User: The target is a DUF559 domain-containing protein from Planctomycetia. Its sequence is: MSTDQNPDALGHARQLRRNLTFPERLLWSRLRDRRLSGQKFVRQAPIGPFIVDFLCRQHSLVIELDGASHDNRGRRDMARQRQLEASGFRVIRFSNDDVLREMDTVLEAILKAVDGATA

The starting nanobody is: QVQLQESGGGLVMTGGSLRLSCAVSGRTSSVGAMAWFRQAPGKEREFVSGMNWRSGSTYSADSVKDRFTISRDKTKNTVYLQMNSLKPEDTAVYYCAASKLSNIYTATSPGYYNYWGQGTQVTVSS

Predicted starting complex, target first:
Amino acid sequence: MSTDQNPDALGHARQLRRNLTFPERLLWSRLRDRRLSGQKFVRQAPIGPFIVDFLCRQHSLVIELDGASHDNRGRRDMARQRQLEASGFRVIRFSNDDVLREMDTVLEAILKAVDGATA
Amino acid sequence: QVQLQESGGGLVMTGGSLRLSCAVSGRTSSVGAMAWFRQAPGKEREFVSGMNWRSGSTYSADSVKDRFTISRDKTKNTVYLQMNSLKPEDTAVYYCAASKLSNIYTATSPGYYNYWGQGTQVTVSS
């Protein structure tokens, strides 16, 4: 698409984003609109050949949920993470179960990663 | 709330084997993942092997993946580390750790883990 003015291209992009799983939507509801300590996150952000689940650009922090609806193979994800880290990003991953059962702990881990500390 | 007790460390010759055990007690229903870390003198604590406690899926550091196996006994609330083909560089204090979170693939940082044992010494001699 040569411009973002094309309604079909915009509608296609919205459709792709709306295919998020319920755990991804739940986590996004806590991250969007600077709701987590004022930090700006974007969803389904492109980084090189990858589209990551969530990204905080200011802190070069990538967040991924294992078992996303994209049929990713689990052990392949470690190679992807190493490539992202080689490009200067920190990657943290959670299971869908972590988001569904331990949301407060997930958010705490994200905030620690934003501060750059490994507590 | 969760308490961890390691055992099974000791002195072993190069090429030998040991099995470490970690007894888990307390509020075990809050455990999402278990892992083994190790710390050699003057070095940072490093990830060895981990397990998603609910699914049983495992992941091990590249340096040990062909030699060490993490496993569990659900009836004893115990996690094990079977260490084979031991080398002098495996000499370290080994720690059992637990997290409320279950993703083991990025849980190689000590900060991911909420609960820790006191450690058990493994010494591999020439």
């Amino acid at each position: 698409m040569s411009t973002d003015q094309n309604p079909d291209a915009l509608g296609h992009a919205r459709q792709l984003r709306r295919n998020l799983t319920f755990p991804e939507r739940l986590l996004w509801s806590r991250l969007r609109d600077r709701r987590l300590s004022g930090q700006k996150f974007v969803r389904q952000a492109p980084i090189g050949p990858f589209i990551v689940d969530f990204l905080c650009r200011q802190h070069s922090l990538v967040i991924e949920l294992d078992g996303a609806s994209h049929d990713n193979r689990g052990r392949r994800d470690m190679a992807r993470q190493r490539q992202l880290e080689a490009s200067g990003f920190r990657v943290i991953r959670f299971s869908n179960d972590d988001v569904l059962r331990e949301m407060d702990t997930v958010l705490e881990a994200i905030l620690k990663a934003v501060d750059g500390a490994t507590a | 709330q969760v308490q961890l007790q390691e055992s099974g460390g000791g002195l072993v010759m190069t090429g030998g084997s040991l099995r470490l055990s970690c007894a888990v007690s307390g509020r075990t229903s809050s455990v999402g993942a278990m892992a083994w870390f190790r710390q050699a003198p003057g070095k940072e604590r490093e990830f060895v092997s981990g397990m998603n406690w609910r699914s049983g899926s495992t992941y091990s550091a590249d340096s040990v993946k062909d030699r060490f196996t993490i496993s569990r006994d659900k009836t004893k609330n115990t996690v094990y580390l079977q260490m084979n083909s031991l080398k002098p560089e495996d000499t370290a204090v080994y720690y059992c750790a637990a997290s409320k979170l279950s993703n083991i693939y990025t849980a190689t940082s000590p900060g991911y883990y909420n609960y820790w044992g006191q450690g058990t010494q493994v010494t591999v001699s020439s």

What is the site like?

Reply: It spans helices and strands, mixing charged and nonpolar residues. The nanobody's CDR3 lies against target R93, F94, S95 and D98, while its R54 and D62 form salt bridges with target D97 and R82, respectively. Numbering is sequential along each chain. All structures and binding effects here are computed, not measured.

User: Any binding benefit from K100Q in CDR3?

Reply: No predicted benefit, no harm. Glutamine trades lysine's contact with target E102 for a hydrogen bond to target T105, apparently an even exchange. The starting nanobody remains the working design.

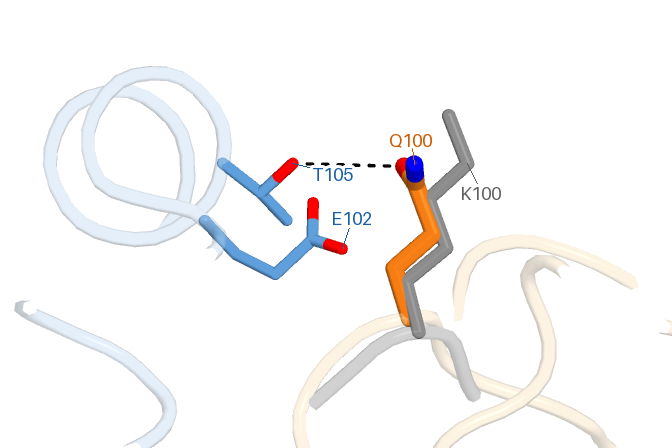
K100Q, with the old side chain gray, the new one orange, and target E102 and T105 blue. Here and below, any dashes link polar atoms that lie close in one sampled model; the description keeps to bonds found in a majority of the models.

User: Is binding lower or higher after K100N with Y105S?

Reply: Lower, as modelled. Shorter side chains may lose lysine's contact with target E102 and tyrosine's with target M78, but no reliable pose emerges to show this.

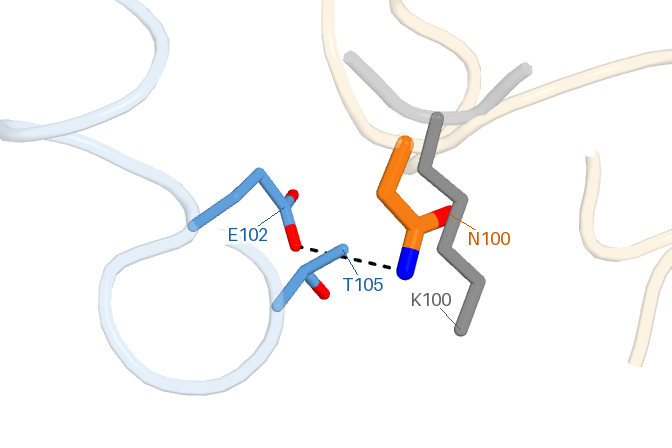
K100N beside target E102 and T105.

User: Is R54Y with Y105Q expected to enhance or reduce affinity?

Reply: Expected to reduce it. Tyrosine cannot keep CDR2's salt bridge to target D97, and glutamine offers target M78 less nonpolar surface. Either could matter, though the new contacts are uncertain.

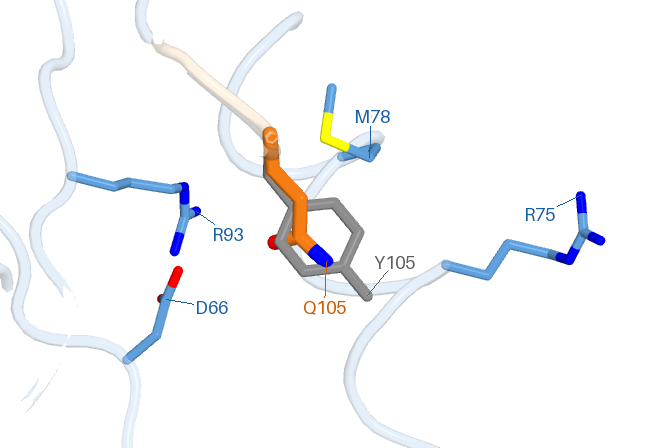
Y105Q near target M78 and R93.

User: Quick check on Y105F: gain, loss, or wash?

Reply: A predicted wash. Phenylalanine only grazes target M78, where tyrosine rests, but the hydroxyl appears dispensable. The working design keeps Y105.

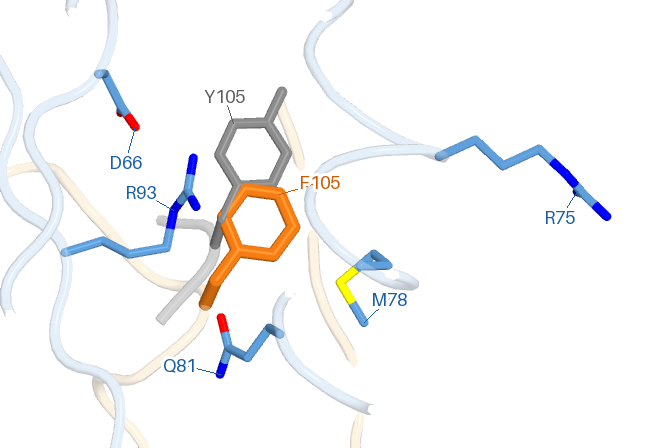
Y105F near target M78 and Q81.

User: What happens to affinity with K100H?

Reply: Predicted affinity falls, and the binder's placement is unclear. Histidine, like asparagine, may lack the flexible reach that takes lysine to target E102 or glutamine to target T105.

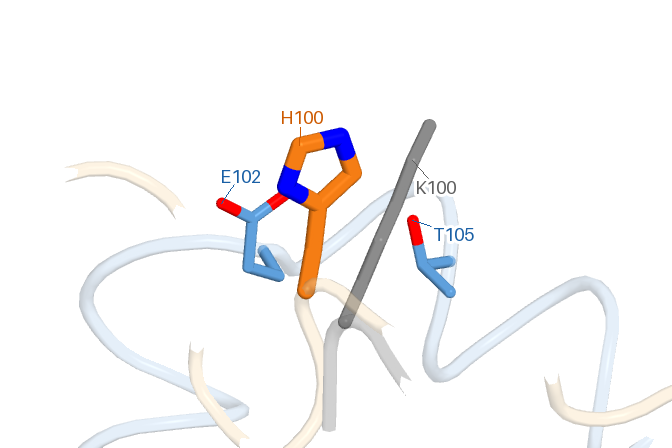
K100H beside target E102 and T105.

User: Any benefit from S102K?

Reply: None; it's a predicted liability. Serine hydrogen-bonds to target S95 and D98, and its backbone also bonds to D98. Lysine yields no dependable pose and is probably too long, despite the acidic neighbors.

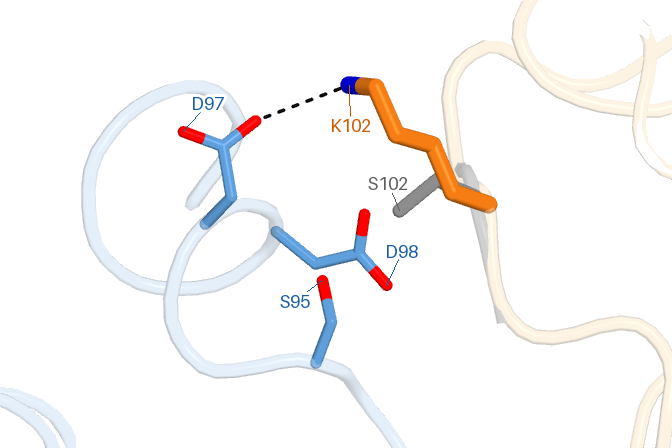
S102K with target S95, D97 and D98.

User: Is binding lower or higher after L101Y?

Reply: Predicted to be lower. Leucine nestles against target F94, D98 and T105. Tyrosine's contacts are unresolved, but its rigid ring may crowd that space.

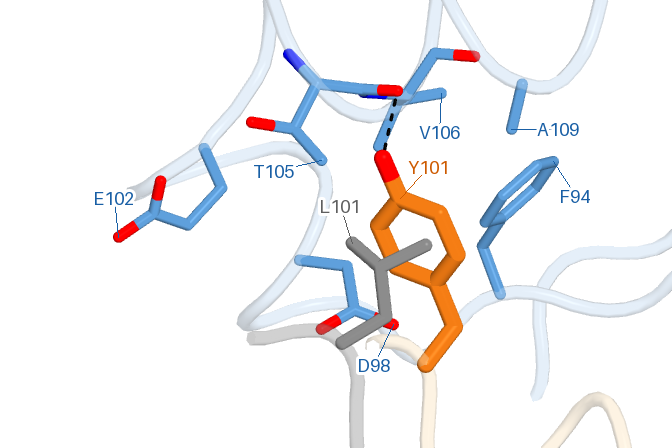
L101Y among target F94, D98 and T105.

User: Should A107D with S109N enhance or reduce affinity?

Reply: The pair is expected to enhance it, and joins the working design. Neither old residue has a steady contact. Now aspartate brushes target V91, and asparagine hydrogen-bonds to the backbone of target A117. The pose shifts: binder N103 meets target S95, binder Y112 meets target I92, and binder T106 stops packing against target R93. Neither change can be credited alone.

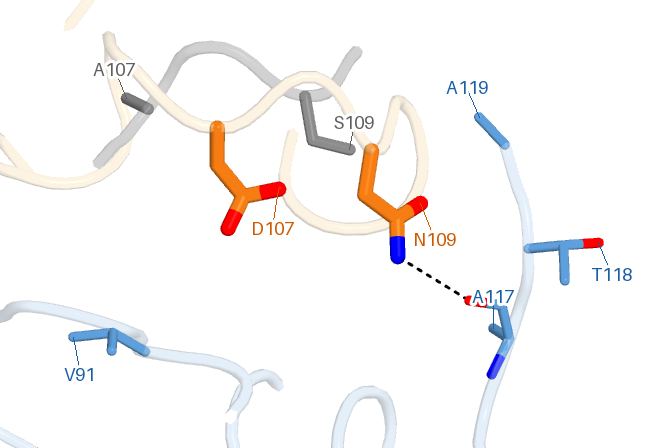
A107D and S109N with target V91 and A117.

User: S55N with Y105T: gain, loss, or wash?

Reply: A computed loss. Serine's faint contact with target R73 disappears, and binder N103 no longer rests on target R93. Binder position 105 has no steady contact before or after, so the contacts explain little.

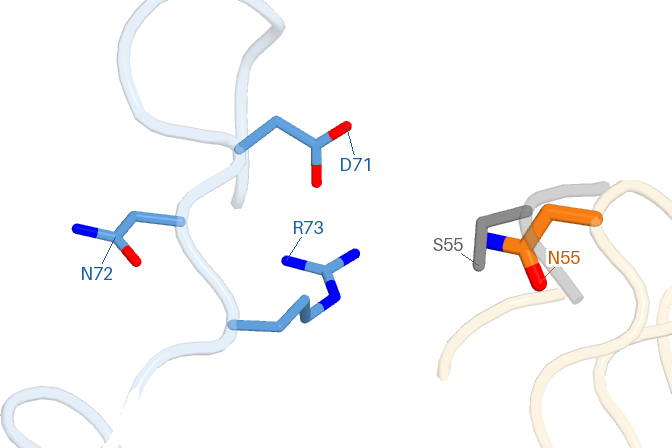
S55N near target D71, N72 and R73.

User: What happens to affinity with R54M and L101F?

Reply: Predicted affinity falls sharply, with no trustworthy pose. Arginine only skims target S95, D97 and D98, whereas leucine fits against target F94, D98, T105 and V106. A ring may again fit poorly, though R54M could contribute.

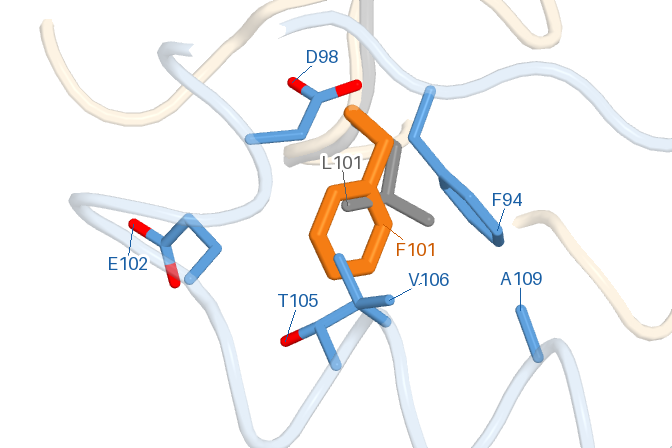
L101F, laid onto the earlier design's pose, among target F94, D98, T105 and V106.

User: Any benefit from S102V with D107Y?

Reply: None; it's a large predicted liability. Valine lacks the hydroxyl that bonds to target S95 and D98, and tyrosine adds bulk near target V91. Either might explain why the binder finds no clear position.

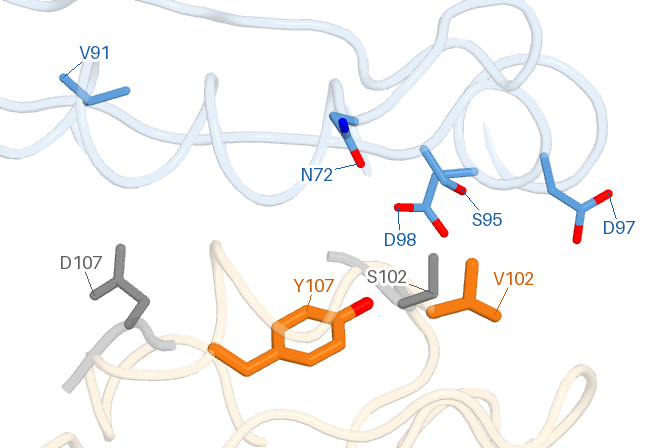
S102V and D107Y with target V91, S95 and D98.

User: Is binding lower or higher after S102T with Y105S?

Reply: Far lower in the prediction, with the geometry uncertain. Threonine keeps a hydroxyl, but its methyl may crowd target S95 and D98. Binder Y105 has no steady contact, though losing its ring could alter the loop.

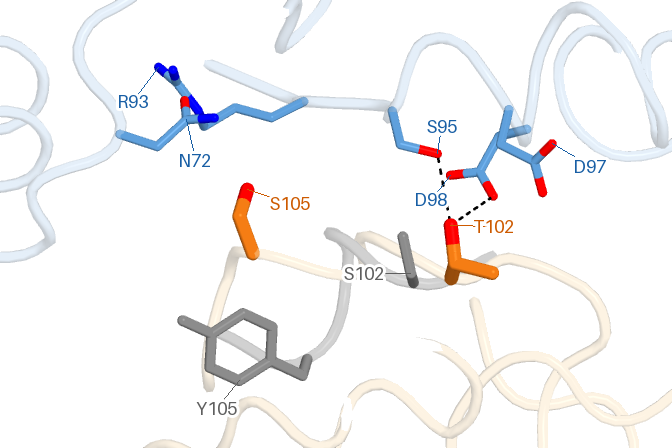
S102T and Y105S with target R93, S95 and D98.

User: Is N103L expected to enhance or reduce affinity?

Reply: Expected to enhance it, so the working design takes it. Leucine keeps asparagine's packing against target R93, F94 and S95, and lies against target D66 instead of hydrogen-bonding to it. Binder S102 loses its side-chain bond to target D98. Easier burial of a nonpolar group may outweigh both lost bonds.

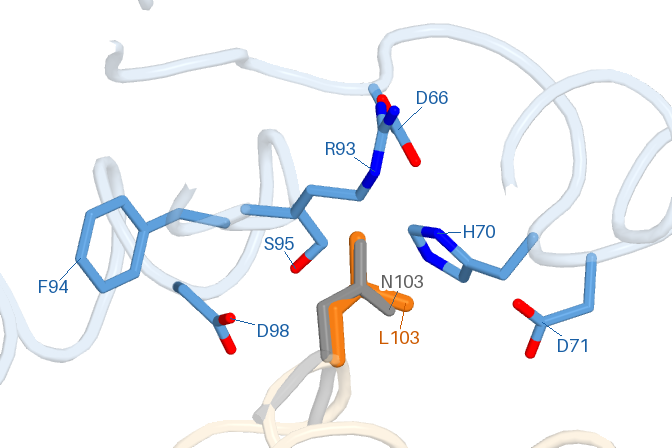
N103L among target D66, R93, F94 and S95.

User: L103G with Y112V: gain, loss, or wash?

Reply: A large predicted gain, and both are carried forward. Glycine gives up leucine's packing but makes a backbone hydrogen bond to target D98. Valine leaves tyrosine's partners, target I92 and A109, and just grazes target R90.

Binder I104 gains a backbone-to-backbone bond with target R93, while binder S102 regains its bond to target D98. The salt bridge from binder D62 to target R82 returns, and one from binder K100 to target E102 goes. Less bulk may let CDR3 settle against the target strand, though the two changes aren't separated.

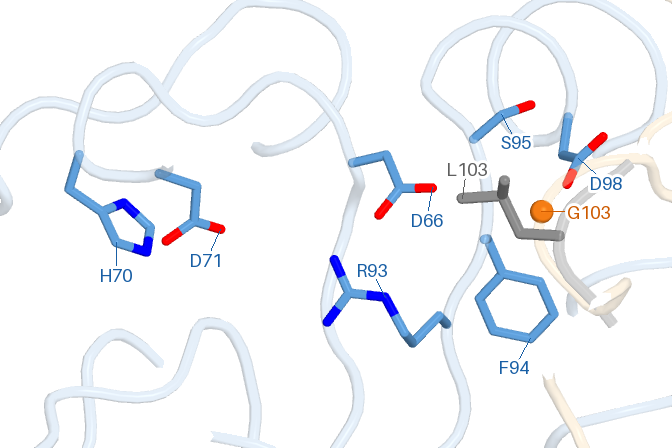
L103G among target D66, R93 and D98.

User: What happens to affinity with K100R?

Reply: Modelled affinity holds steady, so K100 stays. Arginine keeps the contact with target E102 and adds a salt bridge, whose value may be offset by the cost of shedding water.

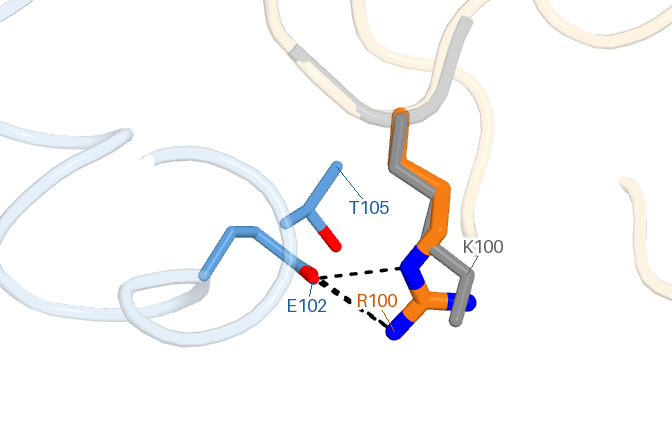
K100R beside target E102 and T105.

User: Any benefit from N109T with V112F?

Reply: None; the pair is a predicted liability. Both old residues only brush target R90. Threonine hydrogen-bonds to it, and phenylalanine contacts target R90, I92, A109, K112 and A113. But binder I104 loses its backbone bond to target R93, which may matter more than the added contacts.

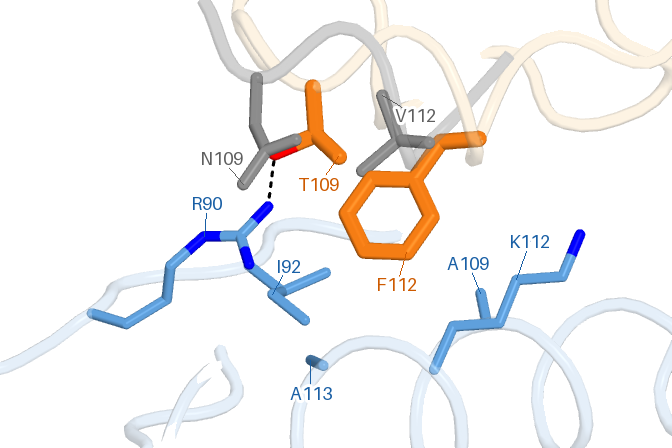
N109T and V112F with target R90, I92 and A109.

User: Is binding lower or higher after L101S with N109S?

Reply: Predicted to be far lower, without a credible pose. Losing leucine's packing against target F94, D98, T105 and V106 plausibly costs more than altering asparagine's light touch on target R90, but this trial doesn't isolate it.

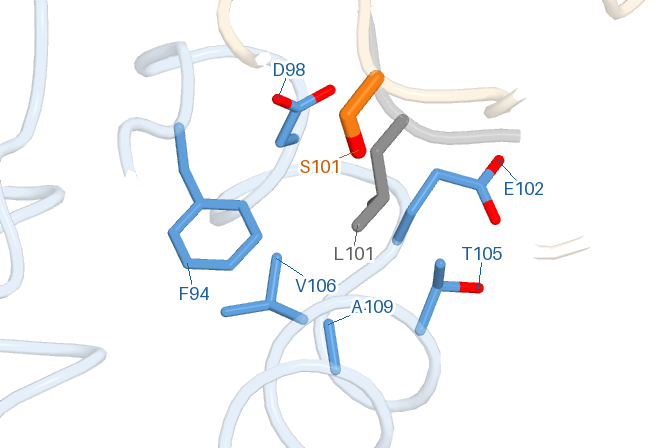
L101S among target F94, D98, T105 and V106.

User: Which design is best overall?

Reply: The one carrying N103G, A107D, S109N and Y112V, predicted to bind far better than the start, with a confidently modelled interface. Its sequence is: QVQLQESGGGLVMTGGSLRLSCAVSGRTSSVGAMAWFRQAPGKEREFVSGMNWRSGSTYSADSVKDRFTISRDKTKNTVYLQMNSLKPEDTAVYYCAASKLSGIYTDTNPGVYNYWGQGTQVTVSS

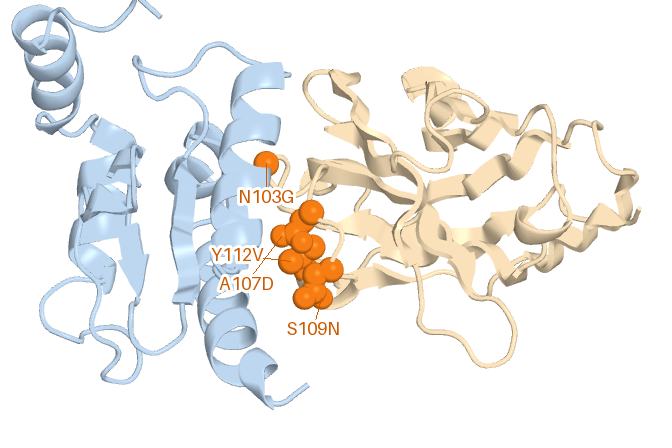
The final complex, with the target pale blue, the binder pale orange, and side chains that differ from the start as orange spheres.

User: What does this target want from a binder?

Reply: The predictions favor a close-fitting CDR3 with leucine at 101, against target F94, D98, T105 and V106, and serine at 102, bonding to target S95 and D98. They favor glycine at 103 together with valine at 112, a combination in which the backbones of binder G103 and I104 bond to target D98 and R93.

Around that core, binder R54, D62 and D107 pair with target D97, R82 and R90, respectively, while binder Y59 and T106 cover target M78. Binder position 100 suits a long, flexible, polar side chain: lysine, glutamine or arginine.

In the binder, the predictions argue against histidine at 100, tyrosine at 101 and lysine at 102. Paired changes also cast doubt on phenylalanine or serine at 101, branching at 102, and bulk at 112 that comes at the expense of the backbone bond to target R93.